# Swapping residues in an antibody Fv against flavin reductase

The target, flavin reductase from Micromonosporaceae: MPVFPTVAHQPKGNAAVSMHVPVHPVWTCAACGRPWPCPSRQRQLLAEYTDARVSLLVFLSACFVQACADFGTTPAGVLYRRFLAWPHEMPIDPDR

The starting Fv: VH: EVQLQQSGAELVKPGASVKLSCTASGFTFTIVQMHWVKQRPEKGLEWIGRIRIKHLKTKYDPKFQDKATITADTSSNTAYLQLSSLTSEDTAVYYCAGSHYLELDYWGQGTTLTVSS VL: DIQMTQSPASLSASVGETVTITCRASGNVKKWVAWYQQKQGKSPQLLVYNANDLEDGVPSRFSGSGSGTQYSLKINSLQPEDFGSYYCQHYYLYPFTFGGGTKLEIK

Predicted structure:
Amino acid sequence: MPVFPTVAHQPKGNAAVSMHVPVHPVWTCAACGRPWPCPSRQRQLLAEYTDARVSLLVFLSACFVQACADFGTTPAGVLYRRFLAWPHEMPIDPDR
Amino acid sequence: EVQLQQSGAELVKPGASVKLSCTASGFTFTIVQMHWVKQRPEKGLEWIGRIRIKHLKTKYDPKFQDKATITADTSSNTAYLQLSSLTSEDTAVYYCAGSHYLELDYWGQGTTLTVSS
Amino acid sequence: DIQMTQSPASLSASVGETVTITCRASGNVKKWVAWYQQKQGKSPQLLVYNANDLEDGVPSRFSGSGSGTQYSLKINSLQPEDFGSYYCQHYYLYPFTFGGGTKLEIK
């Protein structure tokens, strides 16, 4: 399956602003220690992928596949909810 | 880091119009919407409306629908609040606030508007 | 329009105390609530969003909770820098209204 990396999934400018990166293989946030993607990173990703939901899901799918390998015994449904389901759980702008 | 710099204080006469500005700098690509908020002395915060940066689509609180006009110039990272037919009720501090999504993550320093004869 | 009823309007407390500020929405806002702090003469600053998520850099003594129509901001072990005004806001349906505010004063 081809993976389509996009420039939009990486923060622009100073890397210190996006210190919310995952620590492999445990997948905790380097900045806040919460499970990655933490709430701060989730908002950053939504901003970076504005109107680019498919590209966001492609990026998160790559993270999900790696997390399945790293965690090994965690049920895939749990990792799916953590990595891929959260964008549907965010508030919807009632007037997009 | 995102910073919002607002235009300076304004002293205007009743019946006039004014246009306040708010310029974003830093990692501005993280701002999806720009909001405007009114604060009168001894009053709380009042949400005026917002503009979505990508398509310049606006939404207003009905109380401000006929008073306020929000615009933006994406080439200069600047949003504007125009207030028309000014009265003493418009005397307030006006804040711009930028949002990553819907909550108000970044706030400008505020612009004091005084409407006086 | 959904209204946010914030209480108390003012509160006196001592350094070291724990306080709770509440907001009641006139309709279900599904945890889409933020809390802001405004110190005297300054701009508001985001503390909590989505009811219970802390903004980066906010001390862990702040916590938000709630769902549906009832929301609270709790401040454990008050510090001198915590005195000021606090506002809730919902962002479920337009307009995104604020609560009336709570002025937290040193006792």
């Amino acid at each position: 399956m081809p993976v389509f990396p996009t420039v939009a999934h990486q923060p622009k400018g100073n890397a210190a602003v996006s210190m919310h990166v995952p620590v492999h293989p445990v997948w905790t946030c380097a900045a806040c220690g919460r499970p990655w993607p933490c709430p701060s990173r989730q908002r950053q990703l939504l901003a970076e992928y504005t109107d680019a939901r498919v590209s966001l899901l492609v990026f998160l799918s790559a993270c999900f596949v790696q997390a399945c390998a790293d965690f090994g015994t965690t049920p895939a449904g749990v990792l799916y909810r953590r990595f891929l389901a959260w964008p549907h759980e965010m508030p919807i702008d009632p007037d997009r | 880091e995102v910073q919002l710099q607002q235009s300076g204080a304004e002293l205007v006469k009743p019946g006039a119009s004014v246009k306040l500005s708010c310029t974003a700098s830093g990692f501005t690509f993280t701002i999806v919407q720009m909001h405007w908020v009114k604060q009168r002395p001894e009053k709380g915060l009042e949400w005026i409306g917002r503009i979505r940066i990508k398509h310049l689509k606006t939404k207003y609180d009905p109380k401000f629908q006929d008073k306020a006009t929000i615009t933006a110039d994406t080439s200069s990272n600047t949003a504007y609040l125009q207030l028309s037919s000014l009265t003493s009720e418009d005397t307030a501090v006006y804040y711009c606030a930028g949002s990553h999504y819907l909550e108000l993550d970044y706030w400008g320093q505020g612009t004091t508007l005084t409407v006086s004869s | 329009d959904i209204q946010m009823t914030q209480s108390p309007a003012s509160l006196s407390a001592s350094v070291g105390e724990t306080v709770t500020i509440t907001c009641r929405a006139s309709g279900n806002v599904k945890k889409w609530v933020a809390w802001y702090q405004q110190k005297q003469g300054k701009s508001p600053q985001l503390l909590v969003y989505n009811a219970n998520d802390l903004e980066d850099g906010v001390p862990s003594r702040f916590s938000g909770s709630g769902s549906g129509t009832q929301y609270s901001l709790k401040i454990n072990s008050l510090q001198p820098e915590d005195f000021g005004s606090y506002y809730c806001q919902h962002y479920y349906l337009y307009p995104f209204t604020f609560g009336g505010g709570t002025k937290l004063e040193i006792k």

All structures and binding outcomes here are computed predictions, not measurements.

## Step 1: H:Tyr101 to Glu, L:Asp56 to Tyr, L:Tyr94 to Leu

H: and L: mark the binder's heavy and light chains, each numbered sequentially; target residues have no prefix. H:Tyr101, in CDR-H3, rests against Leu46 and Pro91 and hydrogen-bonds to the latter's backbone. L:Asp56 hydrogen-bonds to His20 and Ser40, while L:Tyr94 covers Asp93 through Asp95.

This variant is predicted to perform worse than the baseline, here the starting design. It cannot be placed reliably, but a charge beside nonpolar Leu46 and Pro91 is plausibly costly.

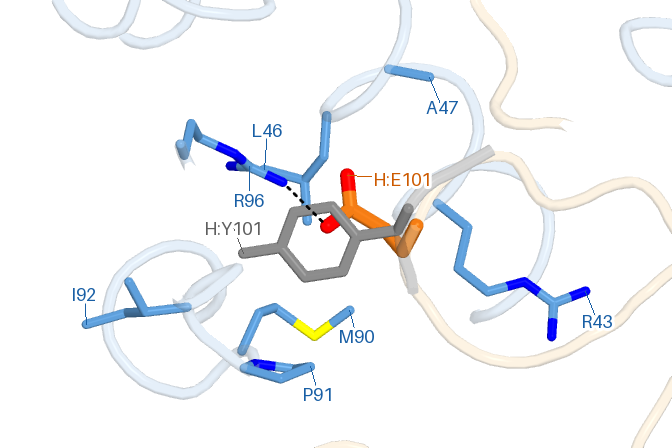
H:Tyr101 to Glu near Arg43, Leu46 and Pro91, with the old side chain gray, the new one orange and target residues blue. In every panel, a dashed line is a polar contact in that particular model; only those that persist from model to model count as bonds in the text.

## Step 2: H:Arg52 to Gln, H:Tyr101 to Asp

H:Arg52 grazes Asp93, Asp95 and Arg96; H:Tyr101 spans Leu46 and Pro91. The predicted verdict is a severely impaired binder. No dependable pose emerges. An acid at H:101 is again suspect, though neither swap is isolated.

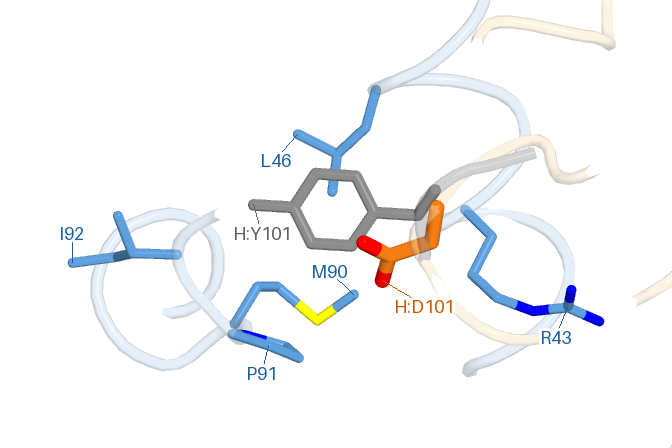
H:Tyr101 to Asp, overlaid on the baseline pose, near Leu46 and Pro91.

## Step 3: L:Tyr49 to Gln, L:Tyr91 to Met

Framework residue L:Tyr49 lies against Pro39 and Arg43, hydrogen-bonding to Arg43 and the Ser40 backbone. L:Tyr91 touches Pro91. Should these swaps be adopted, the target is expected to be held about equally tightly. L:Met91 makes no lasting contact, but L:Gln49 keeps the Arg43 packing and hydrogen bond, which may suffice.

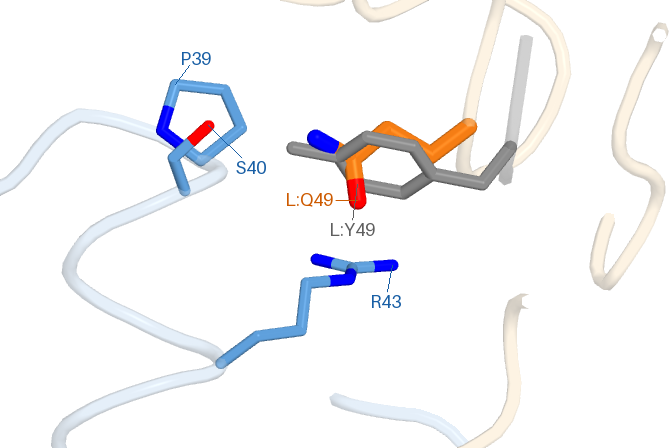
L:Tyr49 to Gln beside Pro39, Ser40 and Arg43.

## Step 4: H:His55 to Tyr, L:Tyr49 to Asp

H:His55 brushes Asp51, and L:Tyr49 meets Pro39, Ser40 and Arg43. The call is that predicted binding is down. The pose is uncertain, but Asp may be too short to engage Arg43 as Tyr and Gln do.

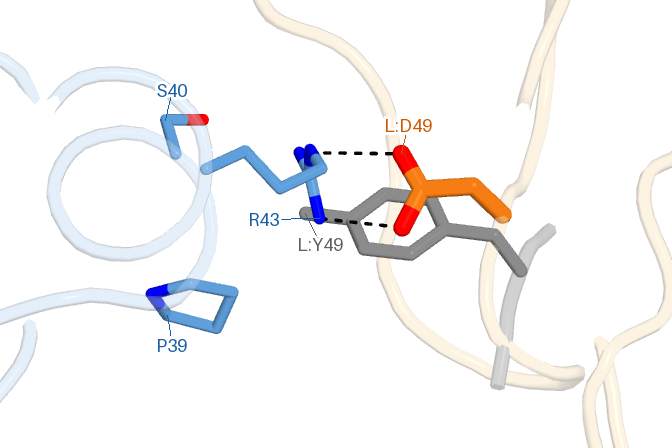
L:Tyr49 to Asp beside Pro39, Ser40 and Arg43.

## Step 5: L:Asp53 to Gln

L:Asp53, in CDR-L2, sits against Pro39. The variant performs on par with the baseline in the model. Gln only skims Pro39, suggesting that this contact contributes little.

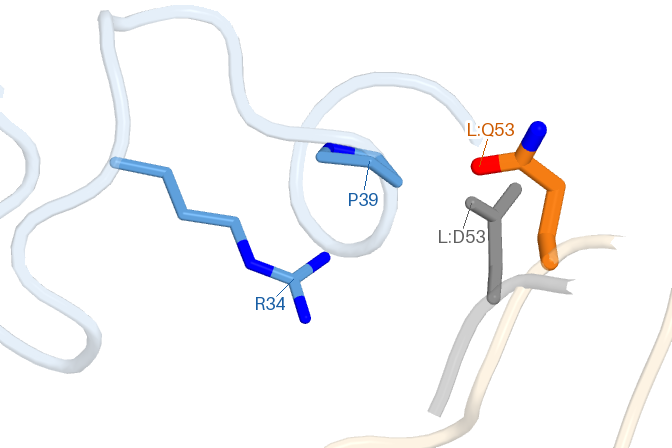
L:Asp53 to Gln near Arg34 and Pro39.

## Step 6: H:Thr30 to Val, H:His100 to Glu, L:Tyr94 to Val

H:Thr30 grazes Ala47, H:His100 leans on Arg43, and L:Tyr94 covers Asp93 through Asp95. The computed verdict is an impaired binder. Without a trustworthy pose the cause stays open, but an extra acid near Arg43 guarantees no gain.

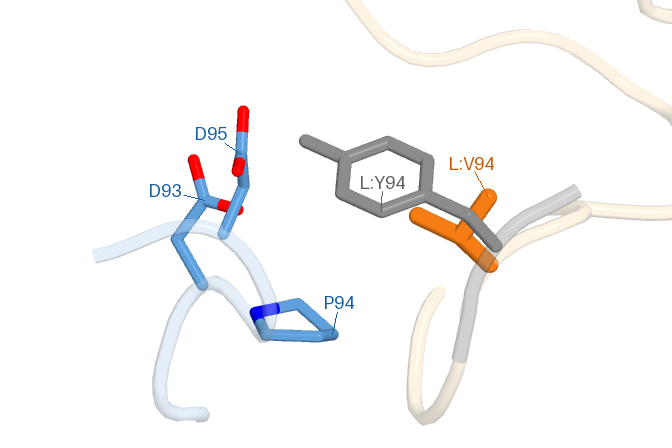
L:Tyr94 to Val beside Asp93, Pro94 and Asp95.

## Step 7: H:Phe29 to Tyr, L:Tyr94 to Thr

H:Phe29 touches Lys12, and L:Tyr94 adds an Asp93 hydrogen bond to its packing. With these swaps, the predicted hold on the target is about as tight. Both positions largely disengage, while L:Asp53 gains a salt bridge to Arg34 that may compensate.

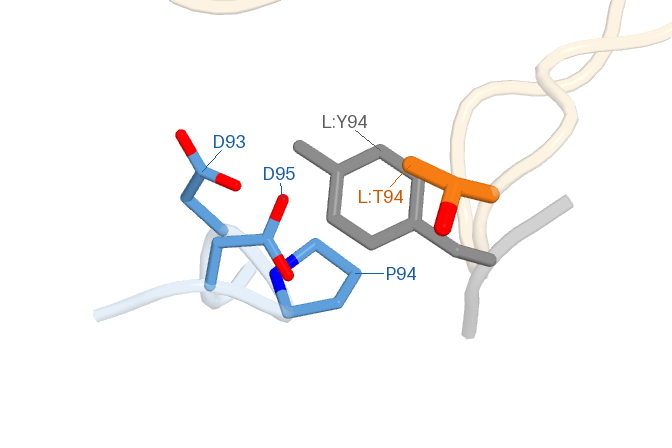
L:Tyr94 to Thr beside Asp93, Pro94 and Asp95.

## Step 8: L:Tyr94 to Ile

This CDR-L3 tyrosine, lying along Asp93 through Asp95, now changes alone. The call for modeled binding is flat. Ile retains only the packing against Pro94, so the ring and its hydrogen bond appear dispensable.

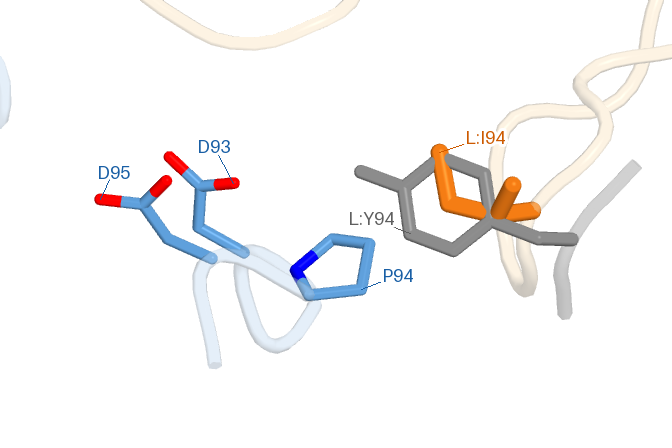
L:Tyr94 to Ile beside Asp93, Pro94 and Asp95.

## Step 9: H:Tyr101 to Val

H:Tyr101 contacts Leu46 and Pro91 and hydrogen-bonds to the Pro91 backbone. The variant is predicted to perform far better than the starting design and becomes the baseline.

Val gives up the hydrogen bond but nestles against Arg43, Leu46 and Pro91. The pose shifts, bringing H:Ile31 onto Ala47 and Glu48, and H:His100 onto Gln44. A compact nonpolar side chain probably lets the heavy chain settle against this helix. That also fits the poor showing of the Glu and Asp variants, since burying a charge means stripping away its water.

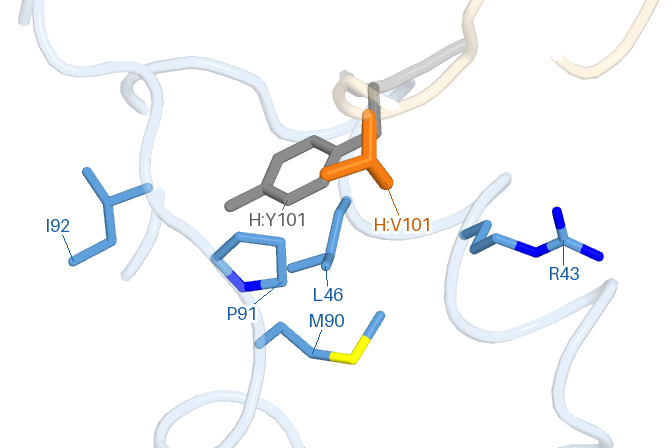
H:Tyr101 to Val among Arg43, Leu46 and Pro91.

## Step 10: L:Glu55 to Leu, L:Leu93 to Tyr

L:Glu55 forms a salt bridge with Arg43, while L:Leu93 hardly reaches Pro94. The predicted verdict is an impaired binder. Both new residues only graze the target, and H:Val101 loses Pro91. The missing salt bridge is the likeliest cause, though it is not tested alone.

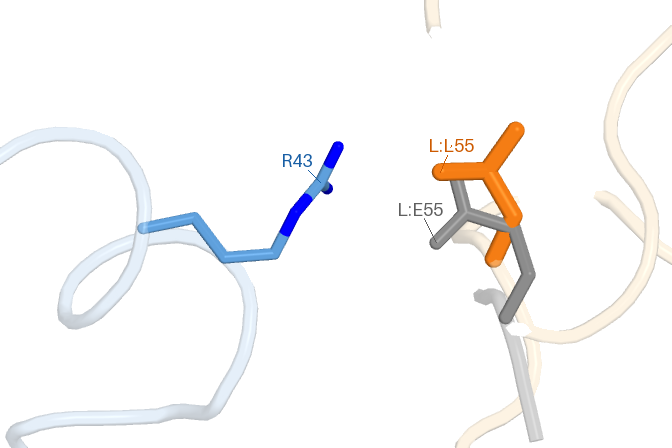
L:Glu55 to Leu beside Arg43.

## Step 11: H:Arg50 to His, L:Tyr94 to Leu

H:Arg50 forms salt bridges with Asp93 and Asp95, both also touched by L:Tyr94. Should the pair be adopted, a weaker hold is expected.

H:His50, shorter and mostly neutral, loses both bridges, and H:Gln33 loses its Asp93 hydrogen bond. L:Leu94 meets Pro94 as the tolerated Ile does, so suspicion falls mainly on removing the arginine.

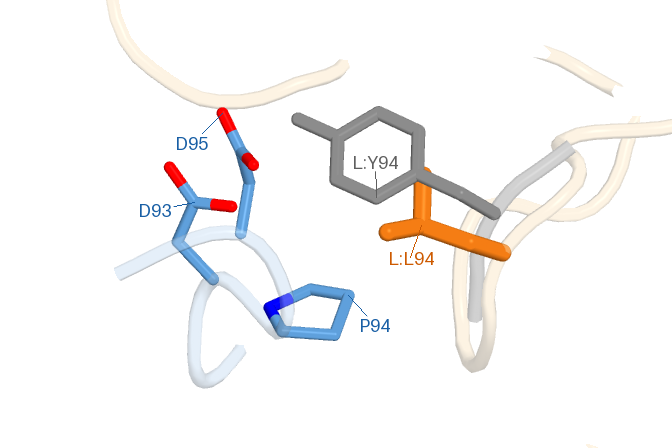
L:Tyr94 to Leu beside Asp93, Pro94 and Asp95.

## Step 12: H:Ser99 to Thr, H:His100 to Leu, L:Asn52 to Asp

H:His100 lies against Arg43, Gln44 and Ala47; the other two make no stable target contact. The call is that predicted binding is up, and all three swaps join the baseline.

H:Leu100 contacts Arg43 and Ala47. In a shifted pose, H:Val32 reaches Ala47, H:Leu102 reaches Pro91 and H:Lys54 pairs with Asp51, although H:Lys57 loses its Asp95 bridge. Leucine may suit alanine's methyl group and arginine's hydrocarbon stem, but the credit belongs to the trio.

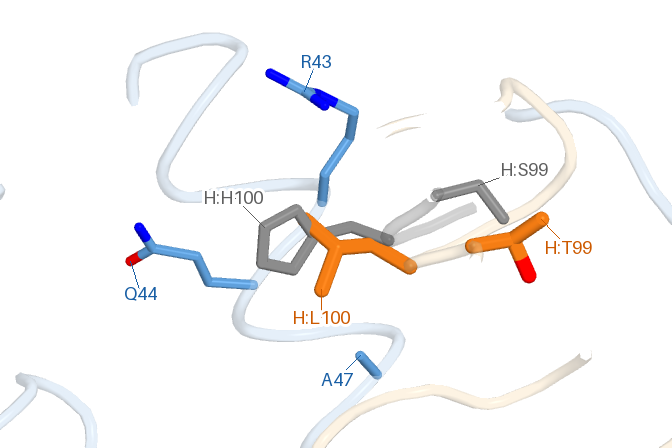
H:His100 to Leu and H:Ser99 to Thr near Arg43, Gln44 and Ala47.

## Step 13: H:Val32 to Tyr, H:Lys54 to Arg, L:Tyr94 to Asn

H:Val32 touches Ala47, H:Lys54 pairs with Asp51, and L:Tyr94 covers Asp93 through Asp95. The computed verdict is a greatly impaired binder.

H:Tyr32 loses Ala47, H:Arg54 loses the salt bridge, and L:Asn94 trades its contacts for an Asp95 hydrogen bond. The pose moves, taking H:Val101 off Leu46 and H:Leu102 off Pro91. Bulk at H:32 may unseat the binder, but any of the swaps could contribute.

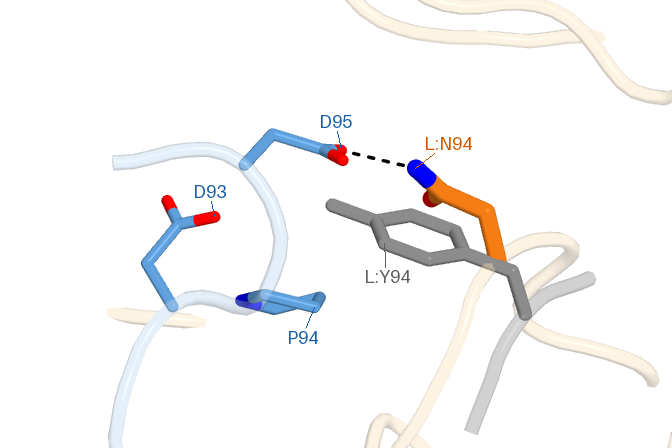
L:Tyr94 to Asn beside Asp93, Pro94 and Asp95.

## Step 14: H:Leu100 to Tyr, L:Tyr49 to Pro

H:Leu100 rests on Arg43 and Ala47, while L:Tyr49 engages Pro39, Ser40 and Arg43. The variant is predicted to perform worse than the baseline. In an altered pose, H:Tyr100 keeps both contacts and adds Gln44, but L:Pro49 scarcely reaches Arg43. Proline's side chain cannot hydrogen-bond as Tyr or Gln can, making it the likelier liability.

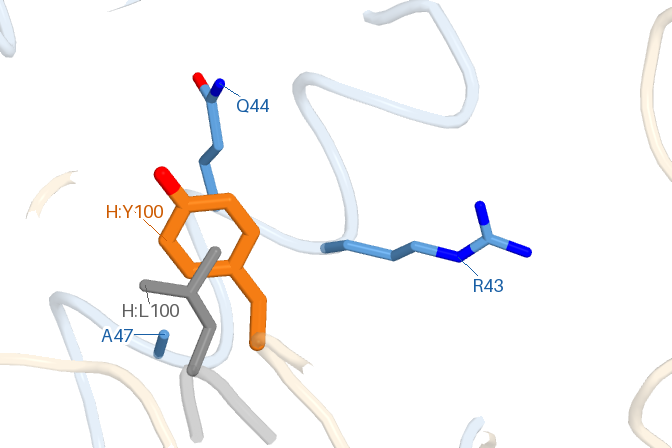
H:Leu100 to Tyr near Arg43, Gln44 and Ala47.

## Step 15: H:Val32 to Pro, H:Tyr106 to Phe

H:Val32 sits against Ala47, and H:Tyr106 has no persistent target contact. With these swaps, the target is expected to be held more tightly, and both enter the baseline.

H:Pro32 keeps Ala47, while H:Phe106 stays out of steady contact. As the pose shifts, H:Phe29 meets Ala47 and Glu48, H:Arg52 presses against Asp93, and H:Lys54 loses its salt bridge. Proline may shape CDR-H1 favorably, though an indirect effect of H:Phe106 is also possible.

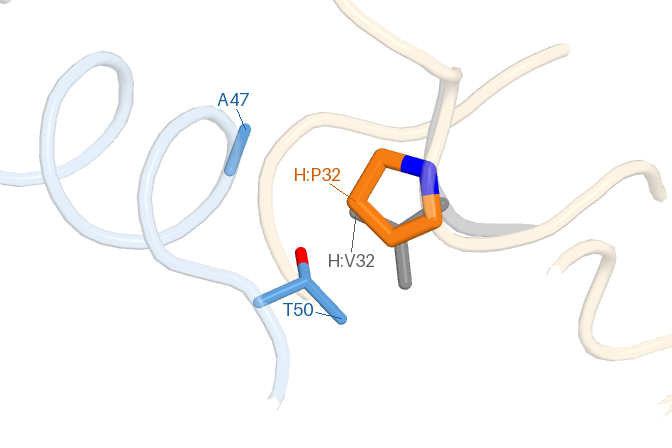
H:Val32 to Pro near Ala47 and Thr50.

## Step 16: L:Asp56 to Thr

L:Asp56 rests against His20 and hydrogen-bonds to it and Ser40. The call for predicted binding is flat, so the baseline stays. Thr preserves these contacts, suggesting that hydrogen bonding matters more here than charge.

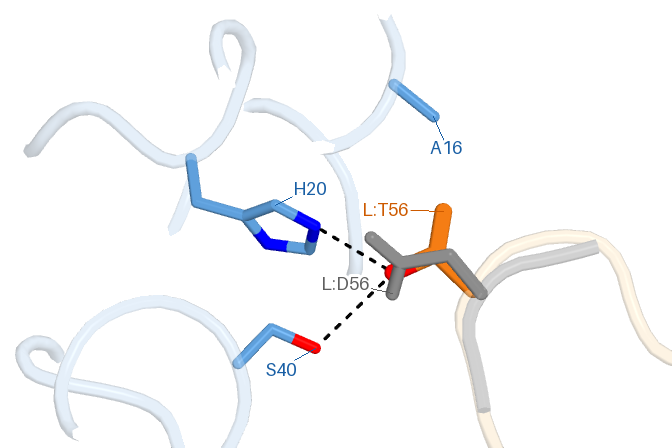
L:Asp56 to Thr near Ala16, His20 and Ser40.

## The resulting design

The best design comes from step 15 and is predicted to bind far better than the start. It carries H:Val32 to Pro, H:Ser99 to Thr, H:His100 to Leu, H:Tyr101 to Val, H:Tyr106 to Phe and L:Asn52 to Asp.

Its sequence: VH: EVQLQQSGAELVKPGASVKLSCTASGFTFTIPQMHWVKQRPEKGLEWIGRIRIKHLKTKYDPKFQDKATITADTSSNTAYLQLSSLTSEDTAVYYCAGTLVLELDFWGQGTTLTVSS VL: DIQMTQSPASLSASVGETVTITCRASGNVKKWVAWYQQKQGKSPQLLVYNADDLEDGVPSRFSGSGSGTQYSLKINSLQPEDFGSYYCQHYYLYPFTFGGGTKLEIK

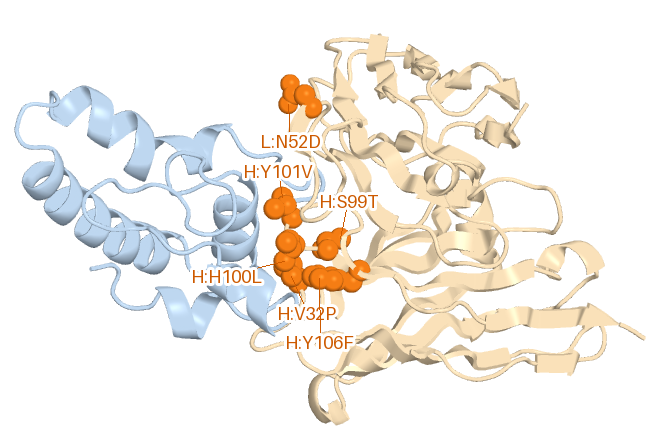
The final complex, with the target pale blue, the binder pale orange and side chains that differ from the start as orange spheres.

## What this target wants

The predictions favor a nonpolar center, with H:Leu100, H:Val101 and H:Leu102 covering Arg43, Leu46, Ala47 and Pro91. Val at H:101 has the clearest support, as the only swap that gives a gain when tested alone. Nearby, compact Val or Pro at H:32 fits against Ala47.

Around that center they favor complementary charges. H:Glu103, H:Asp105 and L:Glu55 surround Arg43, helped by a hydrogen-bonding Tyr or Gln at L:49. H:Arg50, H:Arg52, H:Lys57 and H:Lys59 face Asp93 and Asp95. There is some freedom at L:53, L:56 and L:94, which accept Gln, Thr and Ile respectively.

On evidence from combined swaps only, the predictions disfavor acids at H:101, bulk at H:32, Asp or Pro at L:49, and removing the charge of H:Arg50 or L:Glu55.